The starting design is a 65-residue minibinder whose two helices lie against the bacterial endoribonuclease YbeY.

Target sequence: MINIILLNEMQLKNIPSQKKFQLWITTTIENIFAKIPEQFSEVCISIIDKETSAELNASYRKKSGPTNVLSFTYDSMPGIEETSLGDLAICAEIVETEAKIQNKKLESHWAHLTVHGFLHLLGYDHIIENDAAMMESLEIEILKKLGIENPYV

Starting binder: MSIIELKAELAYEAWKTYERQLDEARRSPDANSPAGRARIDYLERDVAKYEFLYRRFAYRAAQEQ

The two are predicted to dock like this:
Amino acid sequence: MINIILLNEMQLKNIPSQKKFQLWITTTIENIFAKIPEQFSEVCISIIDKETSAELNASYRKKSGPTNVLSFTYDSMPGIEETSLGDLAICAEIVETEAKIQNKKLESHWAHLTVHGFLHLLGYDHIIENDAAMMESLEIEILKKLGIENPYV
Amino acid sequence: MSIIELKAELAYEAWKTYERQLDEARRSPDANSPAGRARIDYLERDVAKYEFLYRRFAYRAAQEQ
């Protein structure tokens, strides 16, 4: 079982609950065939501001400006067996802006980006060349089980 | 010391170690070669990653206080 650690340092009120994030991650796990190694028991979701997002995006992806979600796997640290899959750093303001611009329900956009970021954290972005279509199809299937419309059209 | 406090300490040490390696890589004679730029890019990613992880682990540790 993978538990959600939700870090909302800014105490923003218009973000999904920990229960919602947990539902989205659990549904994703139930609908992939890959087994998550038993050592992993958690994933962290960090709600960040635009300044932090832009700093991370520039340093990590060499792109300017804030972005919606960034995924970080954790390296092994000396003396610690890592039990976390990593961190999803999500910028709430960008999620809100994108949902408005794209005419999407805000919660549906949160769910999509969480599922998307989690699949990246599991390594789905490097499995096969041209994996974008396969990853999108998996996201659509998972979101459908959540009652959420296809985010790609 | 709790596990989260230990993670914060180790992340801080990693962050500062990668900062030193980044400074060294930027001063290397091959810094502007393709290999040198690639190493600088990876080190910049590691610096940003461990600074972020340190801040999140430290925040979690303070909440347990």
């Amino acid at each position: 079982m993978i538990n959600i650690i939700l870090l909302n340092e800014m105490q923003l009120k218009n973000i999904p609950s920990q229960k919602k994030f947990q539902l989205w991650i659990t549904t994703t796990i139930e609908n992939i065939f890959a087994k998550i190694p038993e050592q992993f028991s958690e994933v962290c979701i960090s709600i960040i501001d635009k300044e932090t997002s832009a700093e991370l995006n520039a340093s990590y992806r060499k792109k300017s400006g804030p972005t919606n979600v960034l995924s970080f796997t954790y390296d092994s640290m000396p003396g610690i067996e890592e039990t976390s899959l990593g961190d999803l750093a999500i910028c709430a303001e960008i999620v809100e802006t994108e949902a408005k611009i794209q005419n999407k329900k805000l919660e549906s956009h949160w769910a999509h980006l969480t599922v998307h970021g989690f699949l990246h954290l599991l390594g789905y972005d490097h499995i096969i060349e041209n994996d974008a279509a396969m990853m999108e199809s998996l996201e659509i299937e998972i979101l459908k089980k959540l009652g959420i419309e296809n985010p790609y059209v | 010391m709790s596990i989260i406090e230990l993670k914060a300490e180790l992340a801080y040490e990693a962050w500062k170690t990668y900062e030193r390696q980044l400074d060294e890589a930027r001063r290397s004679p091959d810094a502007n070669s393709p290999a040198g730029r690639a190493r600088i890019d990876y080190l910049e990613r590691d610096v940003a990653k461990y600074e972020f992880l340190y801040r999140r682990f430290a925040y979690r540790a303070a909440q347990e206080q």

Helix 2 supplies most of the interface. Its F52 rests among target I48, L56, F72, D87 and A89, its L53 and F57 lie against target Y74, and charged side chains form salt bridges on either side. Helix 1 touches the target loop containing M77, I80 and E82. All structures and binding effects described here are computed predictions, not experimental findings.

## Variant 1: Y59→K

Y59→K in the binder is expected to lower affinity for the target. The tyrosine, near the end of helix 2, lies against target L7 and E9. Lysine could complement the glutamate, but the variant cannot be placed reliably, so contacts offer no explanation. The starting design remains the running best.

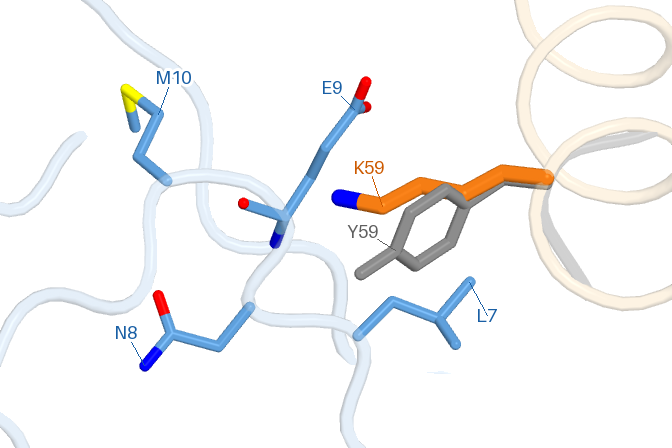
Y59→K overlaid on the earlier pose, with the old side chain gray, the new one orange and target L7, N8, E9 and M10 blue. These views use one predicted model apiece and draw its polar contacts as dashes; the description keeps to bonds found in a majority of the models.

## Variant 2: K7→Y + R45→V

With K7→Y + R45→V, interaction with the target is predicted to be strongly disfavoured. Binder K7 originally touches target I80 and pairs with E82, while binder R45 leans on target Y60. No dependable pose emerges for the variant. Losing the salt bridge may contribute, but neither replacement can be blamed alone, and neither is kept.

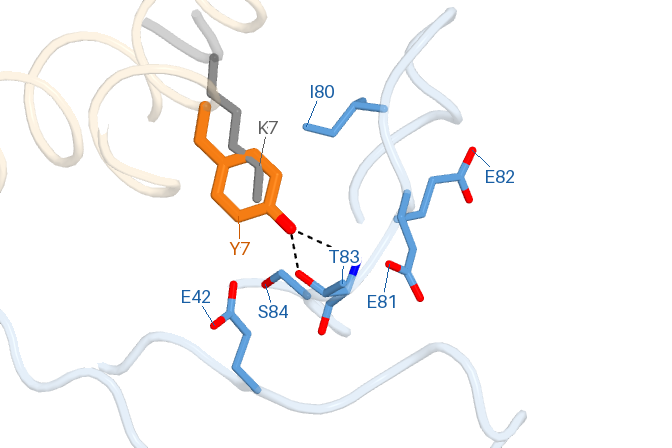
K7→Y beside target E42 and the loop from I80 to S84.

## Variant 3: L10→N + F57→Y

In predicted binding, L10→N + F57→Y is an improvement over the running best. Binder position 10 keeps target I80 but loses M77, and position 57 gives up its steady contact with target Y74. Elsewhere, binder K49 gains packing against target Y60, and binder Y50 bonds to the backbone of target D75. These indirect gains may matter, since the local contacts do not explain the result. Both replacements are carried forward.

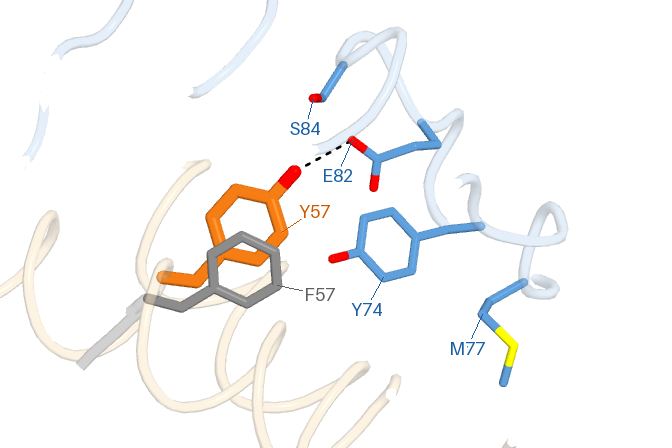
F57→Y with target Y74, M77, E82 and S84.

## Variant 4: L53→Y

The binder carrying L53→Y is predicted to underperform the running best. Leucine sits against target Y74, whereas tyrosine touches both T73 and Y74 and hydrogen-bonds to their backbone. However, binder K49 and Y50 lose their own backbone bonds to this loop, and binder F52 loses target I48. The larger ring probably makes room at its neighbours' expense, and L53 stays.

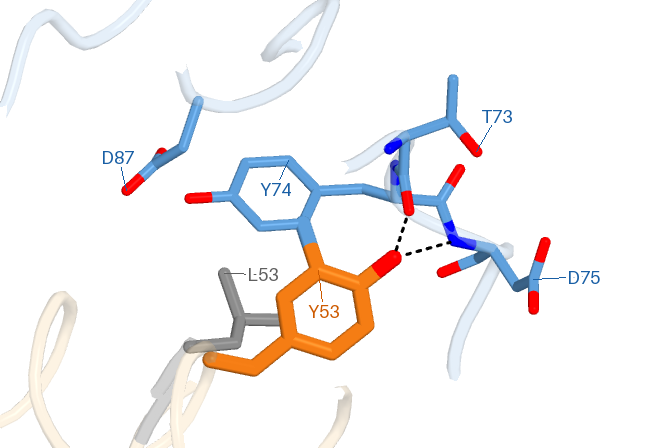
L53→Y beside target T73, Y74, D75 and D87.

## Variant 5: E13→R + D46→Q + R56→Q

Consider E13→R + D46→Q + R56→Q, which improves modelled binding. Binder positions 13 and 46 previously lack steady contacts; now R13 grazes target P78, G79 and I80, and Q46 grazes target D75. At position 56, a salt bridge with target E9 becomes a hydrogen bond, with added packing against target S46. Removing negative charges near an acidic loop may help, although the effects cannot be separated. All three are kept.

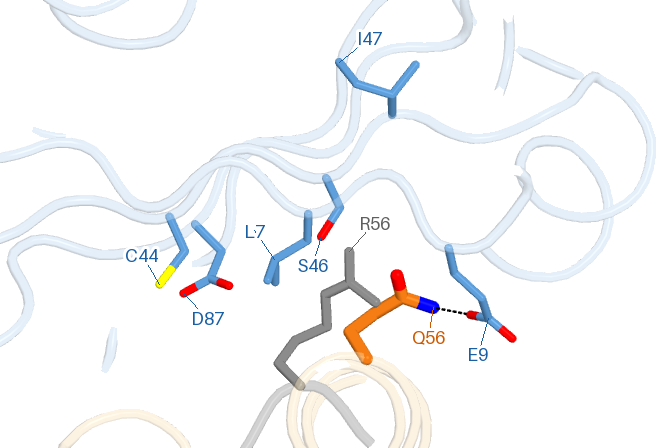
R56→Q among target L7, E9, C44, S46 and D87.

## Variant 6: A14→Y + Q63→K

A14→Y + Q63→K is expected to raise affinity. The alanine scarcely reaches target M77 and I80, but tyrosine lies against both, along with Y74 and D75, and bonds to the D75 backbone. Binder position 63 goes from no steady contact to brushing target E9 and Q11, while binder R60 gains a salt bridge with E9. Filling the space beside the loop is a plausible benefit, though the gain belongs to the pair. Both enter the running best.

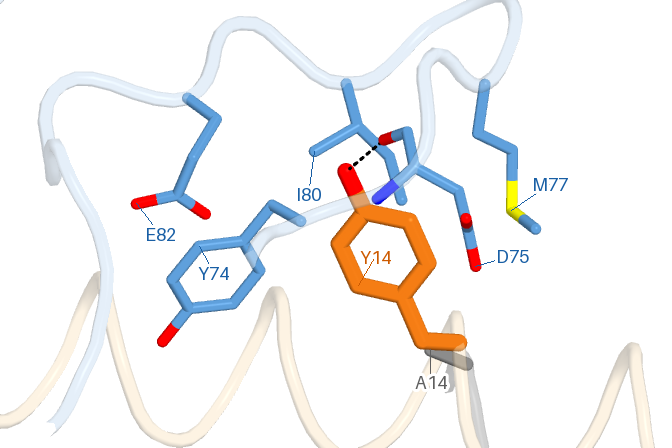
A14→Y with target Y74, D75, M77, I80 and E82.

## Variant 7: Y59→K

With Y59→K in this background, interaction with the target is predicted to be favoured. Lysine preserves the tyrosine's contact with target E9, and binder K63 gains a bond to the E9 backbone, although binder Y57 loses one to target Y74. Unlike in variant 1, the outgoing tyrosine no longer rests on target L7, so removing it may cost less. The same replacement can thus have opposite effects in different surroundings. K59 is kept.

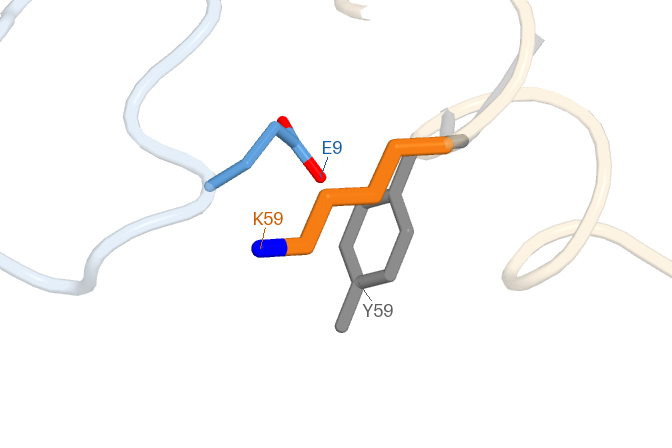
Y59→K beside target E9.

## Variant 8: R13→V + Y42→N

In predicted binding, R13→V + Y42→N is neither a clear gain nor a clear loss. Valine retains contact with target I80 but cannot reproduce the bond arginine now makes to the G79 backbone. Binder position 42 loses only a marginal contact with target D75. Either these interactions matter little or gains elsewhere, such as binder D41 pairing with target K62, offset them. The running best is unchanged.

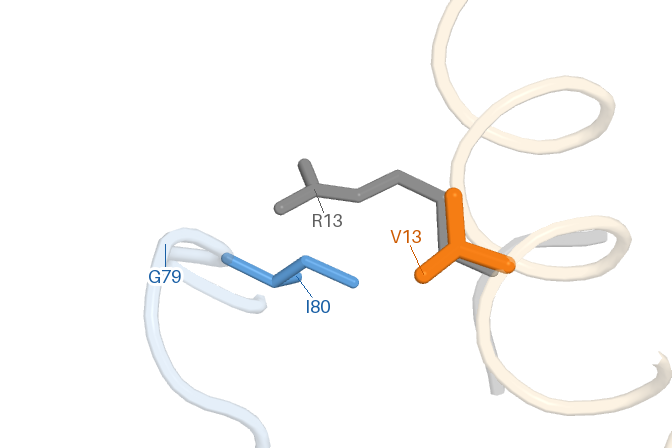
R13→V beside target G79 and I80.

## Variant 9: N10→E

The binder carrying N10→E falls far behind the running best in computed binding. By this stage, N10 touches target I80 and hydrogen-bonds to E82 and the backbone of E81. Glutamate keeps the packing but loses the bonds and brings a negative charge close to E82. Exchanging a hydrogen-bond donor for a repelling carboxylate probably explains the drop. N10 stays.

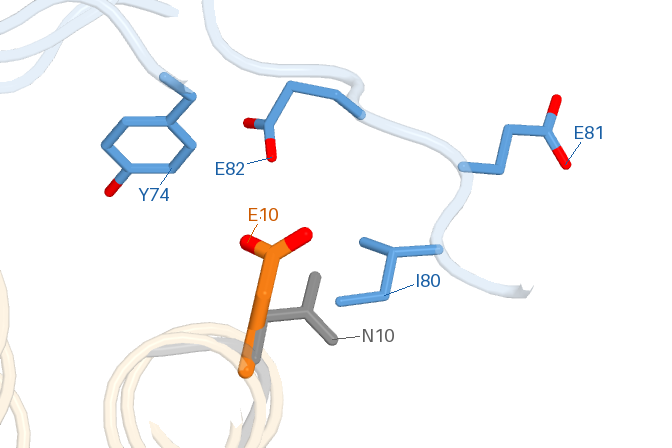
N10→E with target Y74, I80, E81 and E82.

## Variant 10: I3→M + N10→G + F52→Y

Consider I3→M + N10→G + F52→Y, which greatly worsens predicted binding. Binder I3 only skims target I5, E42 and T83, whereas N10 bonds to the loop and F52 occupies a largely hydrophobic patch. Glycine removes the amide and can destabilize a helix, and tyrosine adds a hydroxyl that may be costly to bury. Without a trustworthy pose, these remain conjectures. None is retained.

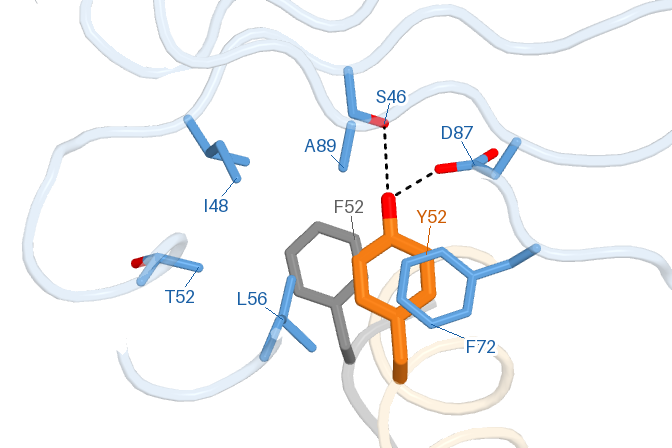
F52→Y among target I48, T52, L56, F72, D87 and A89.

## Variant 11: Y18→M + Y57→N

Y18→M + Y57→N is expected to lower affinity sharply. Methionine keeps binder Y18's contact with target M77 but loses its hydrogen bond to D75. In the running best, binder Y57 lies against target L7 and C44 and bonds to D87; asparagine trades all this for a bond to target Y74. Each tyrosine combines packing with polar bonding, which neither substitute appears to match. Both tyrosines stay.

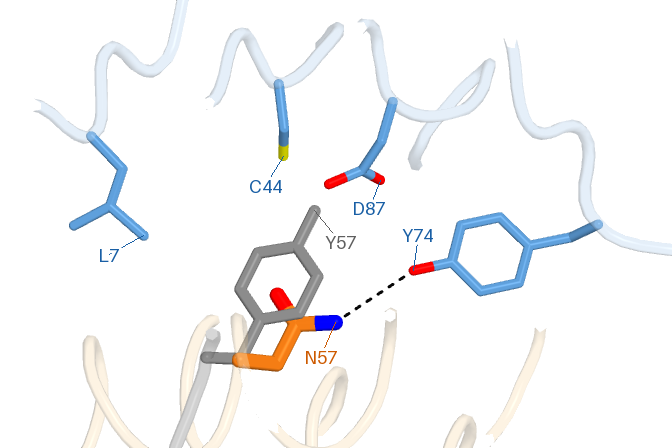
Y57→N with target L7, C44, Y74 and D87.

## Variant 12: K7→E + Y18→E + L53→V

With K7→E + Y18→E + L53→V, the modelled interaction is disfavoured. Binder K7's salt bridges with target E42 and E82 give way to like charges at close range, and E18 faces target D75, to which tyrosine had bonded. The shorter V53 keeps target Y74 and D87 but no longer reaches F72. Repulsion and poorer packing may both contribute, and the variant is dropped.

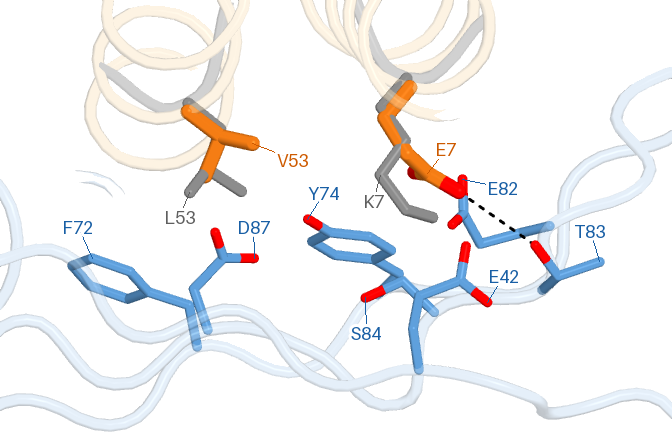
K7→E + L53→V with target E42, F72, Y74, E82, T83 and D87.

## Variant 13: F52→M

In predicted binding, F52→M is a step backward. Phenylalanine spans target I48, T52, L56, F72 and A89. Methionine keeps L56 and F72 but otherwise meets S59 and Y60, and the binder shifts, with its K7 losing packing against target I5 and E42. A rigid ring seems to seat the binder better than a flexible chain. F52 stays.

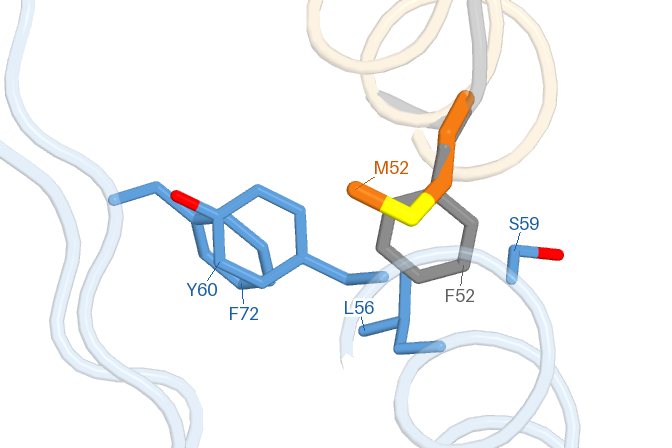
F52→M, with the old binder overlaid on the new pose, beside target L56, S59, Y60 and F72.

## Variant 14: I3→E + Y14→N

The binder carrying I3→E + Y14→N is expected to bind less well than the running best. Binder position 3, previously at the fringe of the interface, now puts a negative charge near target E42. N14 keeps only target M77 from the tyrosine's broad loop contact and loses the bond to the D75 backbone. Either change could be responsible, and neither is kept.

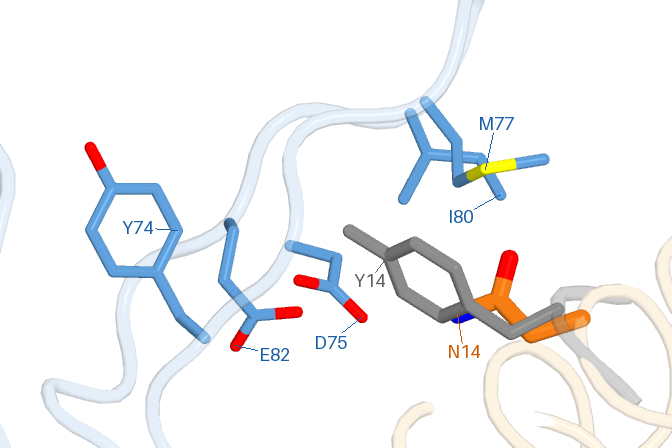
Y14→N with target Y74, D75, M77, I80 and E82.

## Variant 15: Y14→R + R37→K

Consider Y14→R + R37→K, which leaves predicted binding about the same. Like tyrosine, R14 reaches target Y74, M77 and I80 and bonds to the D75 backbone. It adds a salt bridge with target E82, while binder N10 loses its bond to that residue. Binder position 37 makes no steady contact either way. Reach and hydrogen bonding therefore seem more important than aromaticity at position 14. The running best stands.

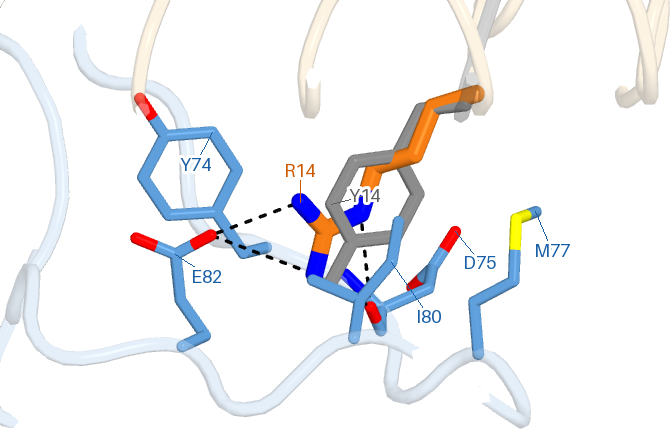
Y14→R with target Y74, D75, M77, I80 and E82.

## Variant 16: Y57→L

Y57→L is expected to lower affinity. Leucine still touches target L7 but loses the contact with C44 and the hydrogen bond to D87. Together with variant 11, this suggests that the site suits a side chain offering both a broad packing surface and a polar tip. Y57 stays.

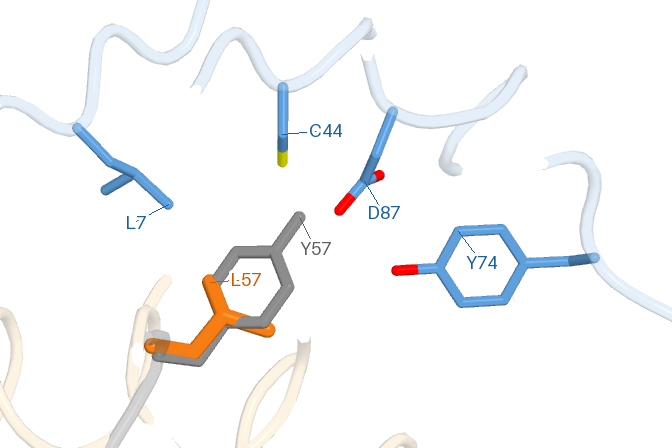
Y57→L with target L7, C44, Y74 and D87.

## What the target wants from a binder

The best design is variant 7, predicted to bind far better than the start. It carries L10→N + E13→R + A14→Y + D46→Q + R56→Q + F57→Y + Y59→K + Q63→K.

Final binder: MSIIELKAENAYRYWKTYERQLDEARRSPDANSPAGRARIDYLERQVAKYEFLYRQYAKRAAKEQ

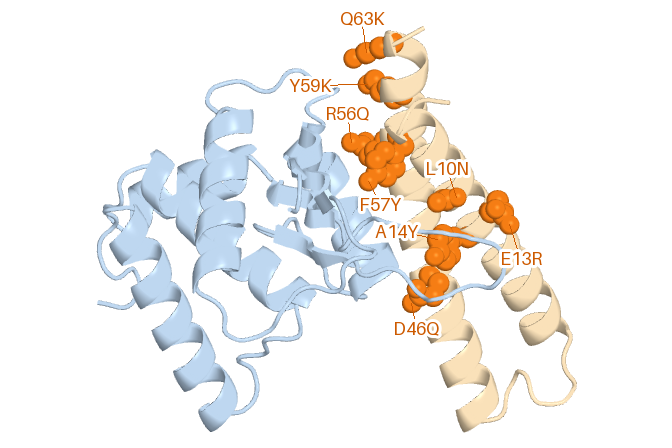
The final complex, with the target pale blue, the binder pale orange and side chains that differ from the start as orange spheres.

On binder helix 2, the predictions favour phenylalanine at 52 in the hydrophobic patch, leucine at 53 against target F72 and Y74, and tyrosine at 57 spanning target L7, C44 and D87. Binder K49 and Y50 hold the neighbouring loop backbone, while basic residues at 59, 60 and 63 gather around target E9, although the benefit of K59 depends on its background.

On helix 1, they favour lysine at 7 between target E42 and E82, a neutral hydrogen-bond donor at 10, a long donor such as tyrosine or arginine at 14, and probably tyrosine at 18. Binder positions 13, 37 and 42 appear more tolerant.

The predictions argue against placing acidic side chains beside target E82, and probably beside E42 and D75. They also discourage shortening binder residues 14 and 57 or changing the shape of 52 and 53, where new contacts can come at the cost of established ones.